# Side-chain changes in a minibinder against a bacterial HU protein

The binder covered a largely hydrophobic surface of a bacterial HU family DNA-binding protein. This surface ran from the target's alanine-rich N-terminal helices, across a turn between two strands, to its C-terminal helix, with charged residues at the margins.

Target sequence: MNKSELVDKVANAADLSNAAAQKAVDALIDTVKTAVSSGDKVTLPGFGAWSRTERKARMGRNPRTGEPVQIAASKGVKFTAGAGFKSAVKS

Starting binder sequence: SEIDEQIDKDAEEMASKLAKIIVAANGDSEDEDNPYKGKTEEEGRKLFAKVMRAVLRALVEEES

This is the structural model for those sequences.
């Protein structure tokens, strides 16, 4: 399932136009990033958790070209699936 | 079902924790399409919960 398909499902379920659903999905993602960026852990007990991965701001290399790239605060977000979600997936 | 109850609970909990952030970032939006534009914190929380529930259900149902 891609982002466009997710947006469509959200539009139908939340009774929003596709444009509004797009904004809602983007806002949700950015809100999680904001909370996790401050060091907070966003936990959904039945689903899993988003937490900050430490991808320090530093200069790295593009593995294709070897050129320096800012491996910035490439604000890593780690999702860890909870037991309930893993059970649903296995079934 | 147990999964549906957990999705509802998680969506509401996440909305409760993050409503202030999402409303602060989006309530003053210039974009007429932004569904958080002009929302109170309570209205934003309800919308967030609805959206989050839809997202979680979609992710779980990919397997079910």
């Amino acid at each position: 399932m891609n982002k466009s398909e997710l947006v469509d499902k959200v539009a139908n379920a939340a009774d929003l136009s596709n444009a509004a659903a797009q904004k809602a999905v983007d806002a949700l993602i950015d809100t999680v990033k904001t909370a996790v960026s401050s060091g907070d852990k966003v936990t959904l007990p039945g689903f899993g958790a988003w937490s900050r991965t430490e991808r320090k701001a530093r200069m790295g290399r593009n593995p294709r070209t070897g050129e320096p790239v800012q491996i910035a605060a490439s604000k890593g977000v780690k999702f860890t699936a909870g037991a309930g979600f893993k059970s649903a997936v296995k079934s | 079902s147990e999964i549906d109850e957990q999705i509802d609970k998680d969506a509401e909990e996440m909305a409760s924790k993050l409503a202030k952030i999402i409303v602060a970032a989006n309530g003053d939006s210039e974009d007429e399409d932004n569904p958080y534009k002009g929302k109170t914190e309570e209205e934003g929380r309800k919308l967030f919960a609805k959206v989050m529930r839809a997202v979680l259900r979609a992710l779980v149902e990919e397997e079910s």

The 64-residue binder consisted of two helices joined by a long loop. All structures, and every verdict on whether a change strengthened, weakened or maintained binding, came from computation rather than measurement. Each variant was built on and compared with the baseline, the best design up to that point.

## Asp10Glu + Asp31Asn

Asp10Glu + Asp31Asn was predicted to bind far worse than the starting design. In the binder's first helix, Asp10 had touched target Leu44 and hydrogen-bonded to the backbone of target Gly46 and Phe47, while Asp31 in the loop had formed a salt bridge with target Lys23. The variant could not be placed reliably. Lengthening one carboxylate side chain and neutralizing the other may have disturbed either anchor.

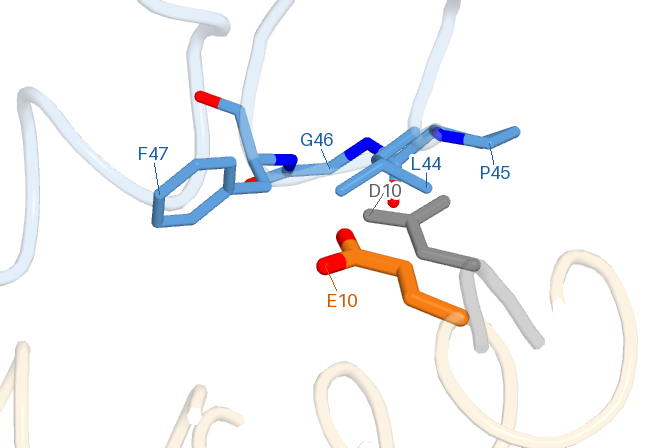
Asp10Glu is shown with the old side chain in gray, the new one in orange, and target Leu44, Pro45, Gly46 and Phe47 in blue. Only one of the repeated predictions is pictured each time, with dashes for its possible hydrogen bonds; the text follows the consensus of the predictions, so the two can differ.

## Pro35Asn + Glu63Gln

Pro35Asn + Glu63Gln greatly underperformed in silico and gave no dependable binding geometry. Binder Pro35 had rested on target Ala20 and Ala24, and Glu63, ending the second helix, on target Val89. A flexible, polar asparagine may suit the alanine patch less well than a proline ring, although its effect was not isolated.

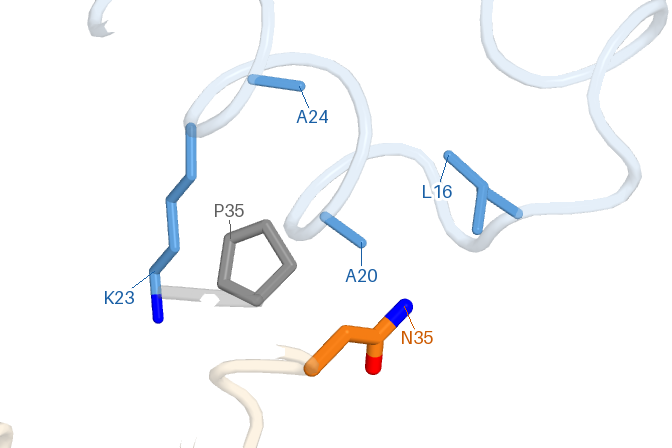
Pro35Asn is shown beside target Ala20, Lys23 and Ala24.

## Ile21Thr + Ile22Leu

Predicted affinity was essentially unchanged by Ile21Thr + Ile22Leu, and the baseline was retained. In the first helix, Thr21 kept its contact with target Thr31 but lost target Thr34, while Leu22 met target Ala27 and Thr31 as isoleucine had. This stretch appeared to tolerate modest changes in shape.

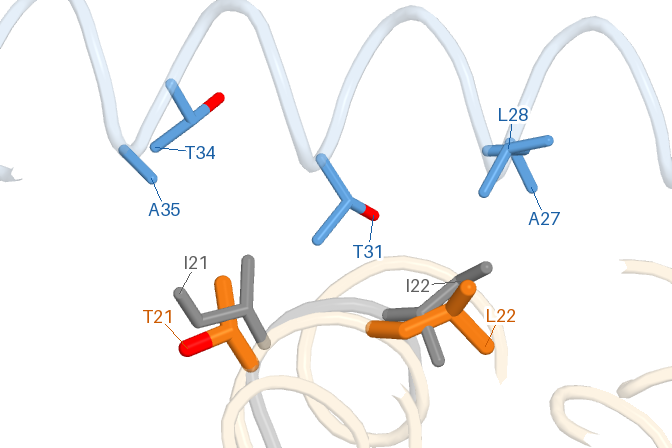
Ile21Thr + Ile22Leu is shown with target Ala27, Thr31 and Thr34.

## Val51Met + Glu63Val

Val51Met + Glu63Val came out far behind in the prediction, with no trustworthy model of the complex. Val51, in the binder's second helix, had sat against target Ala24, where methionine may have been too long. The other change put valine, a weaker helix former, where binder Glu63 had met target Val89.

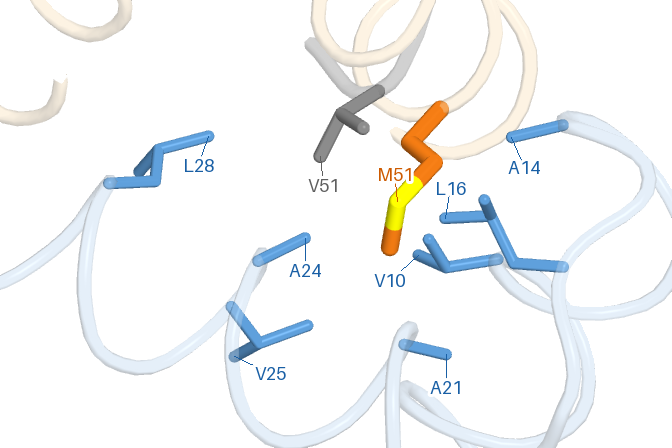
Val51Met is overlaid on the earlier design's pose, near target Val10, Ala24 and Leu28.

## Leu18Tyr + Glu63Ala

Leu18Tyr + Glu63Ala outperformed the starting design in silico and became the baseline. In the first helix, Leu18 had touched only target Thr31, whereas Tyr18 also reached target Ala35 and Val42 and hydrogen-bonded to target Asp40. A ring tipped with a hydroxyl plausibly suited this nonpolar patch with its acidic edge. Binder Lys17 gained a salt bridge to the same aspartate, although Ile21 lost its contacts. Binder Ala63 lay against target Phe85 instead of Val89 and may also have contributed.

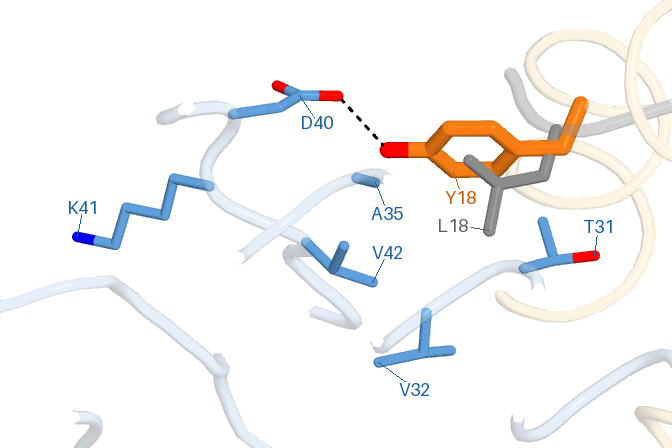
Leu18Tyr is shown among target Thr31, Ala35, Asp40 and Val42.

## Ala54Ser + Leu59Arg

Ala54Ser + Leu59Arg was a much poorer predicted binder, and its position on the target was uncertain. In the second helix, Ala54 had contacted target Val10, and Leu59 target Phe47. Burying a hydroxyl and a positive charge against these hydrophobic partners would probably be costly.

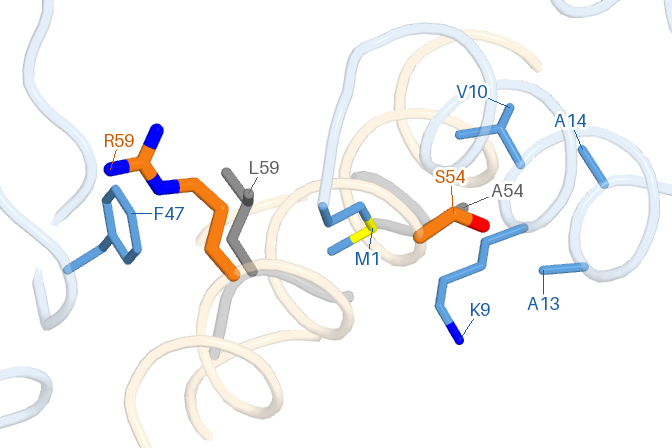
Ala54Ser + Leu59Arg is shown with target Met1, Lys9, Val10 and Phe47.

## Ile22Tyr + Glu62Tyr

Predicted affinity decreased with Ile22Tyr + Glu62Tyr. Binder Tyr22 touched target Ala27 as before, and Tyr62, late in the second helix, added a backbone hydrogen bond to its contact with target Met1. However, binder Pro35 and Tyr36 lost their contacts with target Ala24 and Ala27, suggesting that the added bulk displaced the loop.

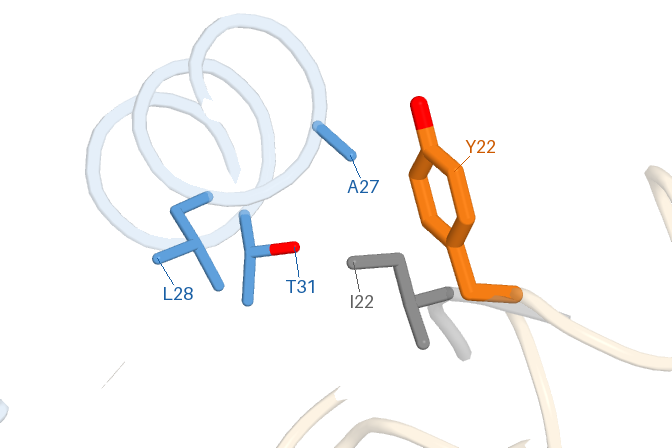
Ile22Tyr is shown opposite target Ala27, Leu28 and Thr31.

## Asp10Asn + Val55Ile

Asp10Asn + Val55Ile underperformed the baseline in silico. Binder Asn10 hydrogen-bonded to the backbone of target Pro45 rather than Gly46. In the second helix, Ile55 engaged target Leu6 and Leu28 where valine had made only glancing contacts, but binder Leu59 left target Phe47 and the Lys17 salt bridge disappeared. The target's turn may prefer a carboxylate, which readily accepts hydrogen bonds from backbone amides.

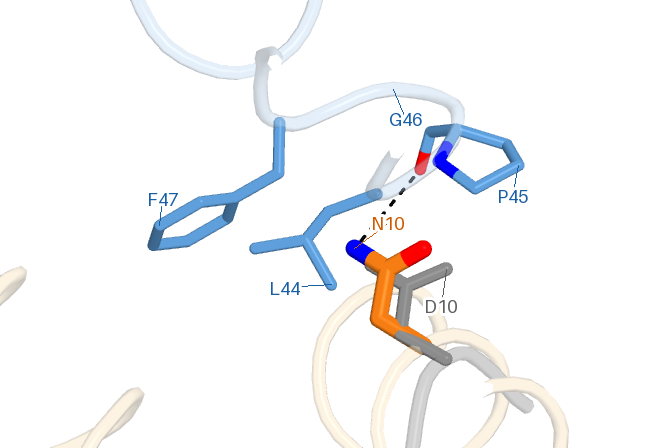
Asp10Asn is shown at the turn spanning target Leu44 to Phe47.

## Met14Phe + Ala63Glu

Met14Phe + Ala63Glu was predicted to bind worse. In the first helix, Phe14 kept methionine's contacts with target Val42 and Leu44 and added target Val32. Binder Glu63 found no lasting partner, whereas alanine had touched target Phe85. Either that loss or crowding around the new ring could have been responsible.

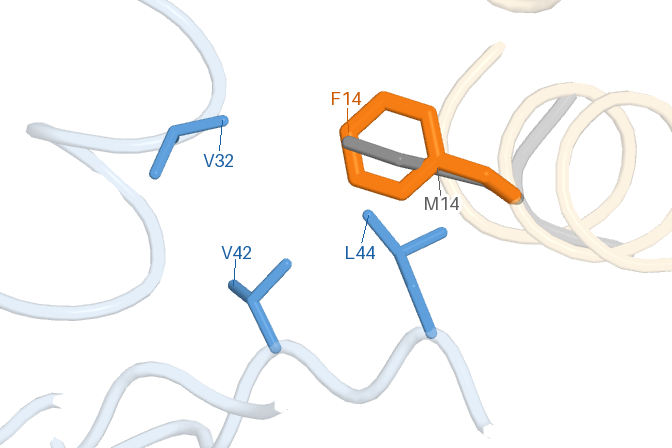
Met14Phe is shown with target Val32, Val42 and Leu44.

## Leu59Ala + Ala63Gly

Leu59Ala + Ala63Gly came out behind in the prediction. Binder Ala59 still met target Phe47 and also touched target Phe85, while Gly63 exchanged its contact with that residue for a main-chain hydrogen bond to target Ala88. The binder's Lys17 salt bridge was lost. Reduced hydrophobic bulk and glycine's tendency to fray helices may have outweighed the new contacts.

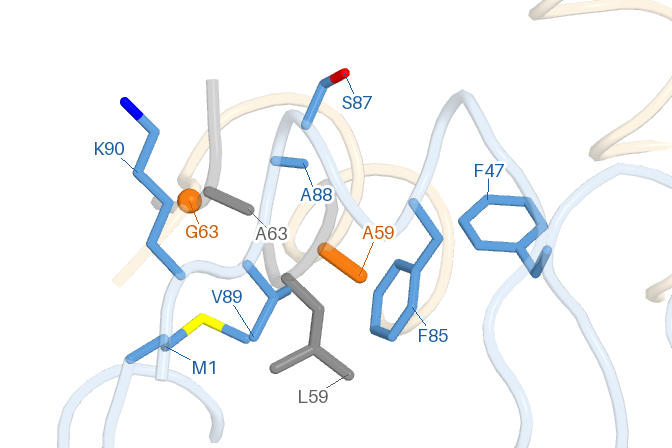
Leu59Ala + Ala63Gly is shown near target Phe47, Phe85 and Ala88.

## Tyr36Arg + Val60Ala

With Tyr36Arg + Val60Ala, predicted affinity decreased sharply and no reliable complex emerged. Tyr36 in the binder's loop had covered target Ala27, and Val60 in the second helix had contacted target Phe47 and Phe85. Both changes probably weakened nonpolar packing, one by adding charge and the other by removing volume.

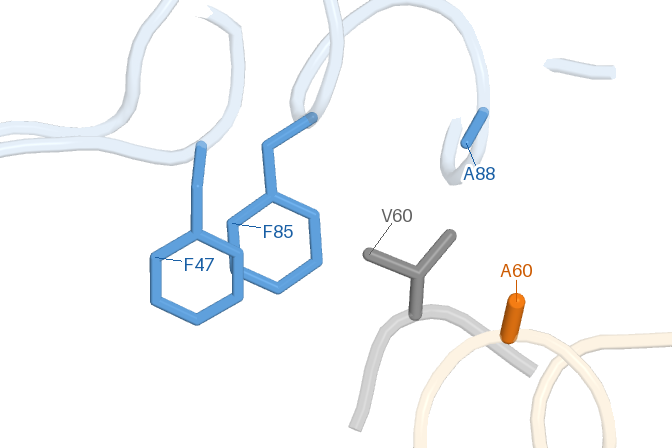
Val60Ala is shown facing target Phe47, Phe85 and Ala88.

## Ile22Phe + Asn34Tyr

Ile22Phe + Asn34Tyr was a far poorer predicted binder. Binder Phe22 reached target Thr31 as well as Ala27, while Tyr34 in the loop only grazed target Lys23, as asparagine had. Binder Tyr18 lost target Ala35, and both it and Lys17 lost their bonds to target Asp40. As with tyrosine, a ring at position 22 may have unsettled neighboring contacts.

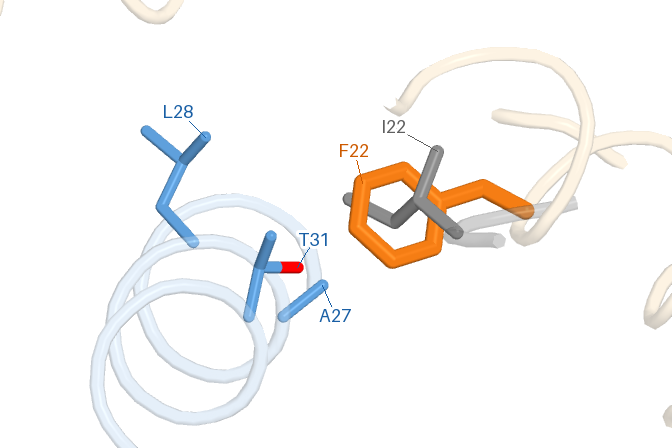
Ile22Phe is shown beside target Ala27, Leu28 and Thr31.

## Tyr18Leu + Glu62Asp

Tyr18Leu + Glu62Asp underperformed in silico. Binder Leu18 retained only target Thr31, giving up target Ala35, Val42 and Asp40, and the Lys17 salt bridge also disappeared. Binder Asp62 preserved the contact with target Met1, so removal of the tyrosine was the likelier cause.

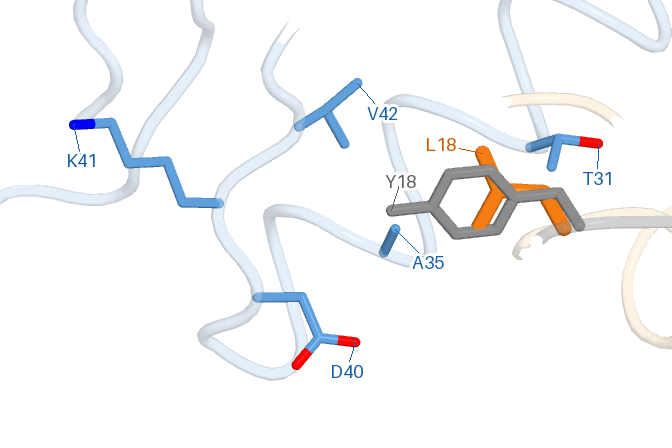
Tyr18Leu is shown with target Thr31, Ala35, Asp40 and Val42.

## Asp33Ser + Leu59Gln

The prediction placed Asp33Ser + Leu59Gln behind the baseline. Ser33 kept the loop's contact with target Ala19, but binder Gln59 left target Phe47 and merely brushed target Met1 and Phe85. Binder Glu61 gained a salt bridge to target Lys9 as Lys17 lost its own. Together with the arginine and alanine variants, this suggested that position 59 favored a sizeable hydrophobic residue.

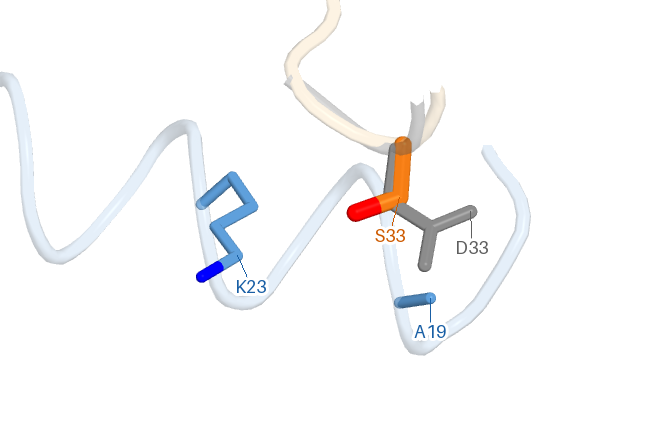
Asp33Ser is shown next to target Ala19 and Lys23.

## Gln6Ser + Asp33Trp

Gln6Ser + Asp33Trp was predicted to bind much worse. Early in the first helix, Ser6 replaced glutamine's packing against target Gly46 with a hydrogen bond to its backbone. Binder Trp33 kept target Ala19 and extended onto target Lys23, which gained a hydrogen bond to binder Asn26 but lost its salt bridge to binder Asp31. The bulky indole may have rearranged the loop, since Pro35 also lost target Ala24.

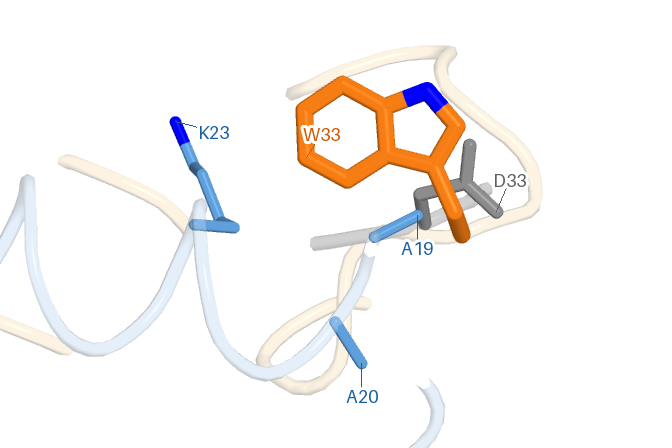
Asp33Trp is shown with target Ala19, Ala20 and Lys23.

## Phe48Met + Glu62Asp

Phe48Met + Glu62Asp came out ahead in the prediction, and both changes were carried forward. In the second helix, Phe48 had rested on target Leu28, whereas Met48 only skimmed target Leu28 and Thr31. Binder Asp62 stayed on target Met1, Val55 gained target Leu28, and Met14 lost target Val42. These contacts did not clearly explain the gain, although flexible methionine may have let the helix settle more comfortably.

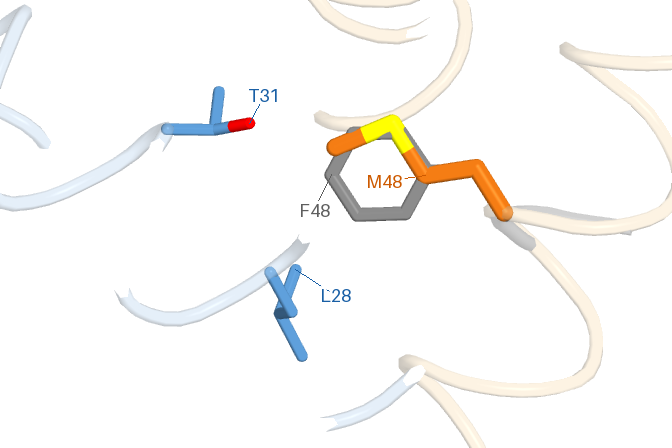
Phe48Met is shown near target Leu28 and Thr31.

## Met14Phe + Ser64Gln

Predicted affinity increased over the new baseline with Met14Phe + Ser64Gln, and both changes were kept. Binder Met14 had contacted only target Leu44, whereas Phe14 also reached target Leu28, Val32 and Val42. At the binder's C-terminus, Gln64 lay against target Ala88, which serine had scarcely reached, and Met48 now sat firmly on target Leu28 and Thr31. The contrast with the earlier Met14Phe variant could reflect room freed by Phe48Met, retention of Ala63, or a contribution from Gln64.

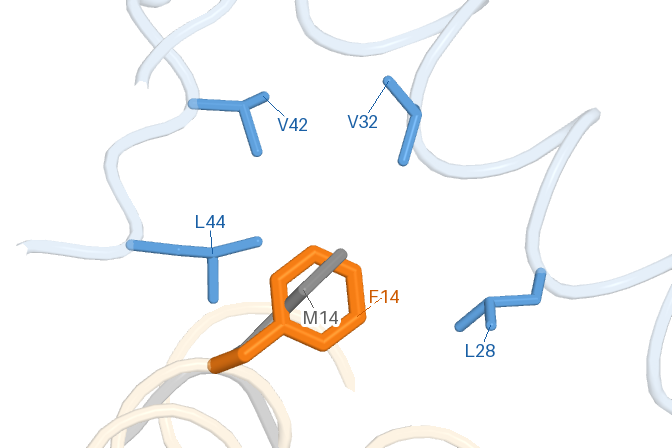
Met14Phe is shown among target Leu28, Val32, Val42 and Leu44.

## Met14Phe + Leu18Tyr + Phe48Met + Glu62Asp + Glu63Ala + Ser64Gln

The best design combined these changes. It was a far better predicted binder than the starting design, and its interface was modelled with confidence.

Final binder sequence: SEIDEQIDKDAEEFASKYAKIIVAANGDSEDEDNPYKGKTEEEGRKLMAKVMRAVLRALVEDAQ

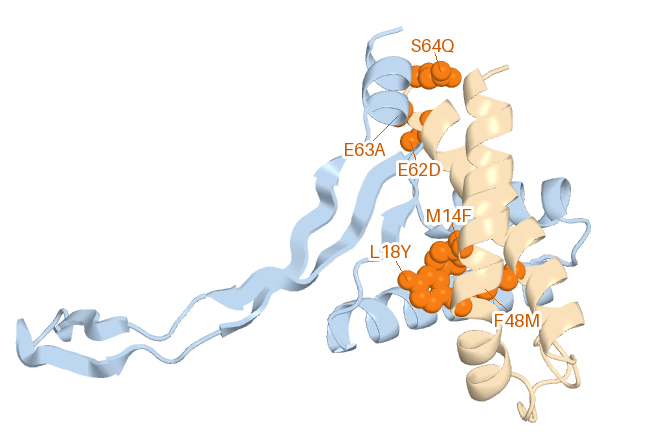
The whole final complex is shown with the target in pale blue, the binder in pale orange, and side chains that differ from the start as orange spheres.

Because changes came in pairs, preferences at single positions remain inferences. In the binder's first helix, the predictions favored aspartate at position 10 against the backbone of target Gly46, and tyrosine at 18 spanning target Thr31, Ala35, Val42 and Asp40. Phenylalanine at 14 suited the hydrophobic patch around target Val32 in a design with flexible methionine at 48. In the second helix, they favored small nonpolar residues at 51 and 54, and leucine at 59, valine at 60 and alanine at 63 over target Phe47 and Phe85. In the loop, they favored keeping Asp31 paired with target Lys23, and Pro35 and Tyr36 on the target's alanines.

The predictions disfavored variants with aromatic rings at binder positions 22, 33 or 34, polar residues at 54 or 59, or smaller side chains at 59, 60 or 63. Extra contacts generally brought no predicted benefit when they came at the expense of the bonds to target Lys23, Asp40 or Gly46.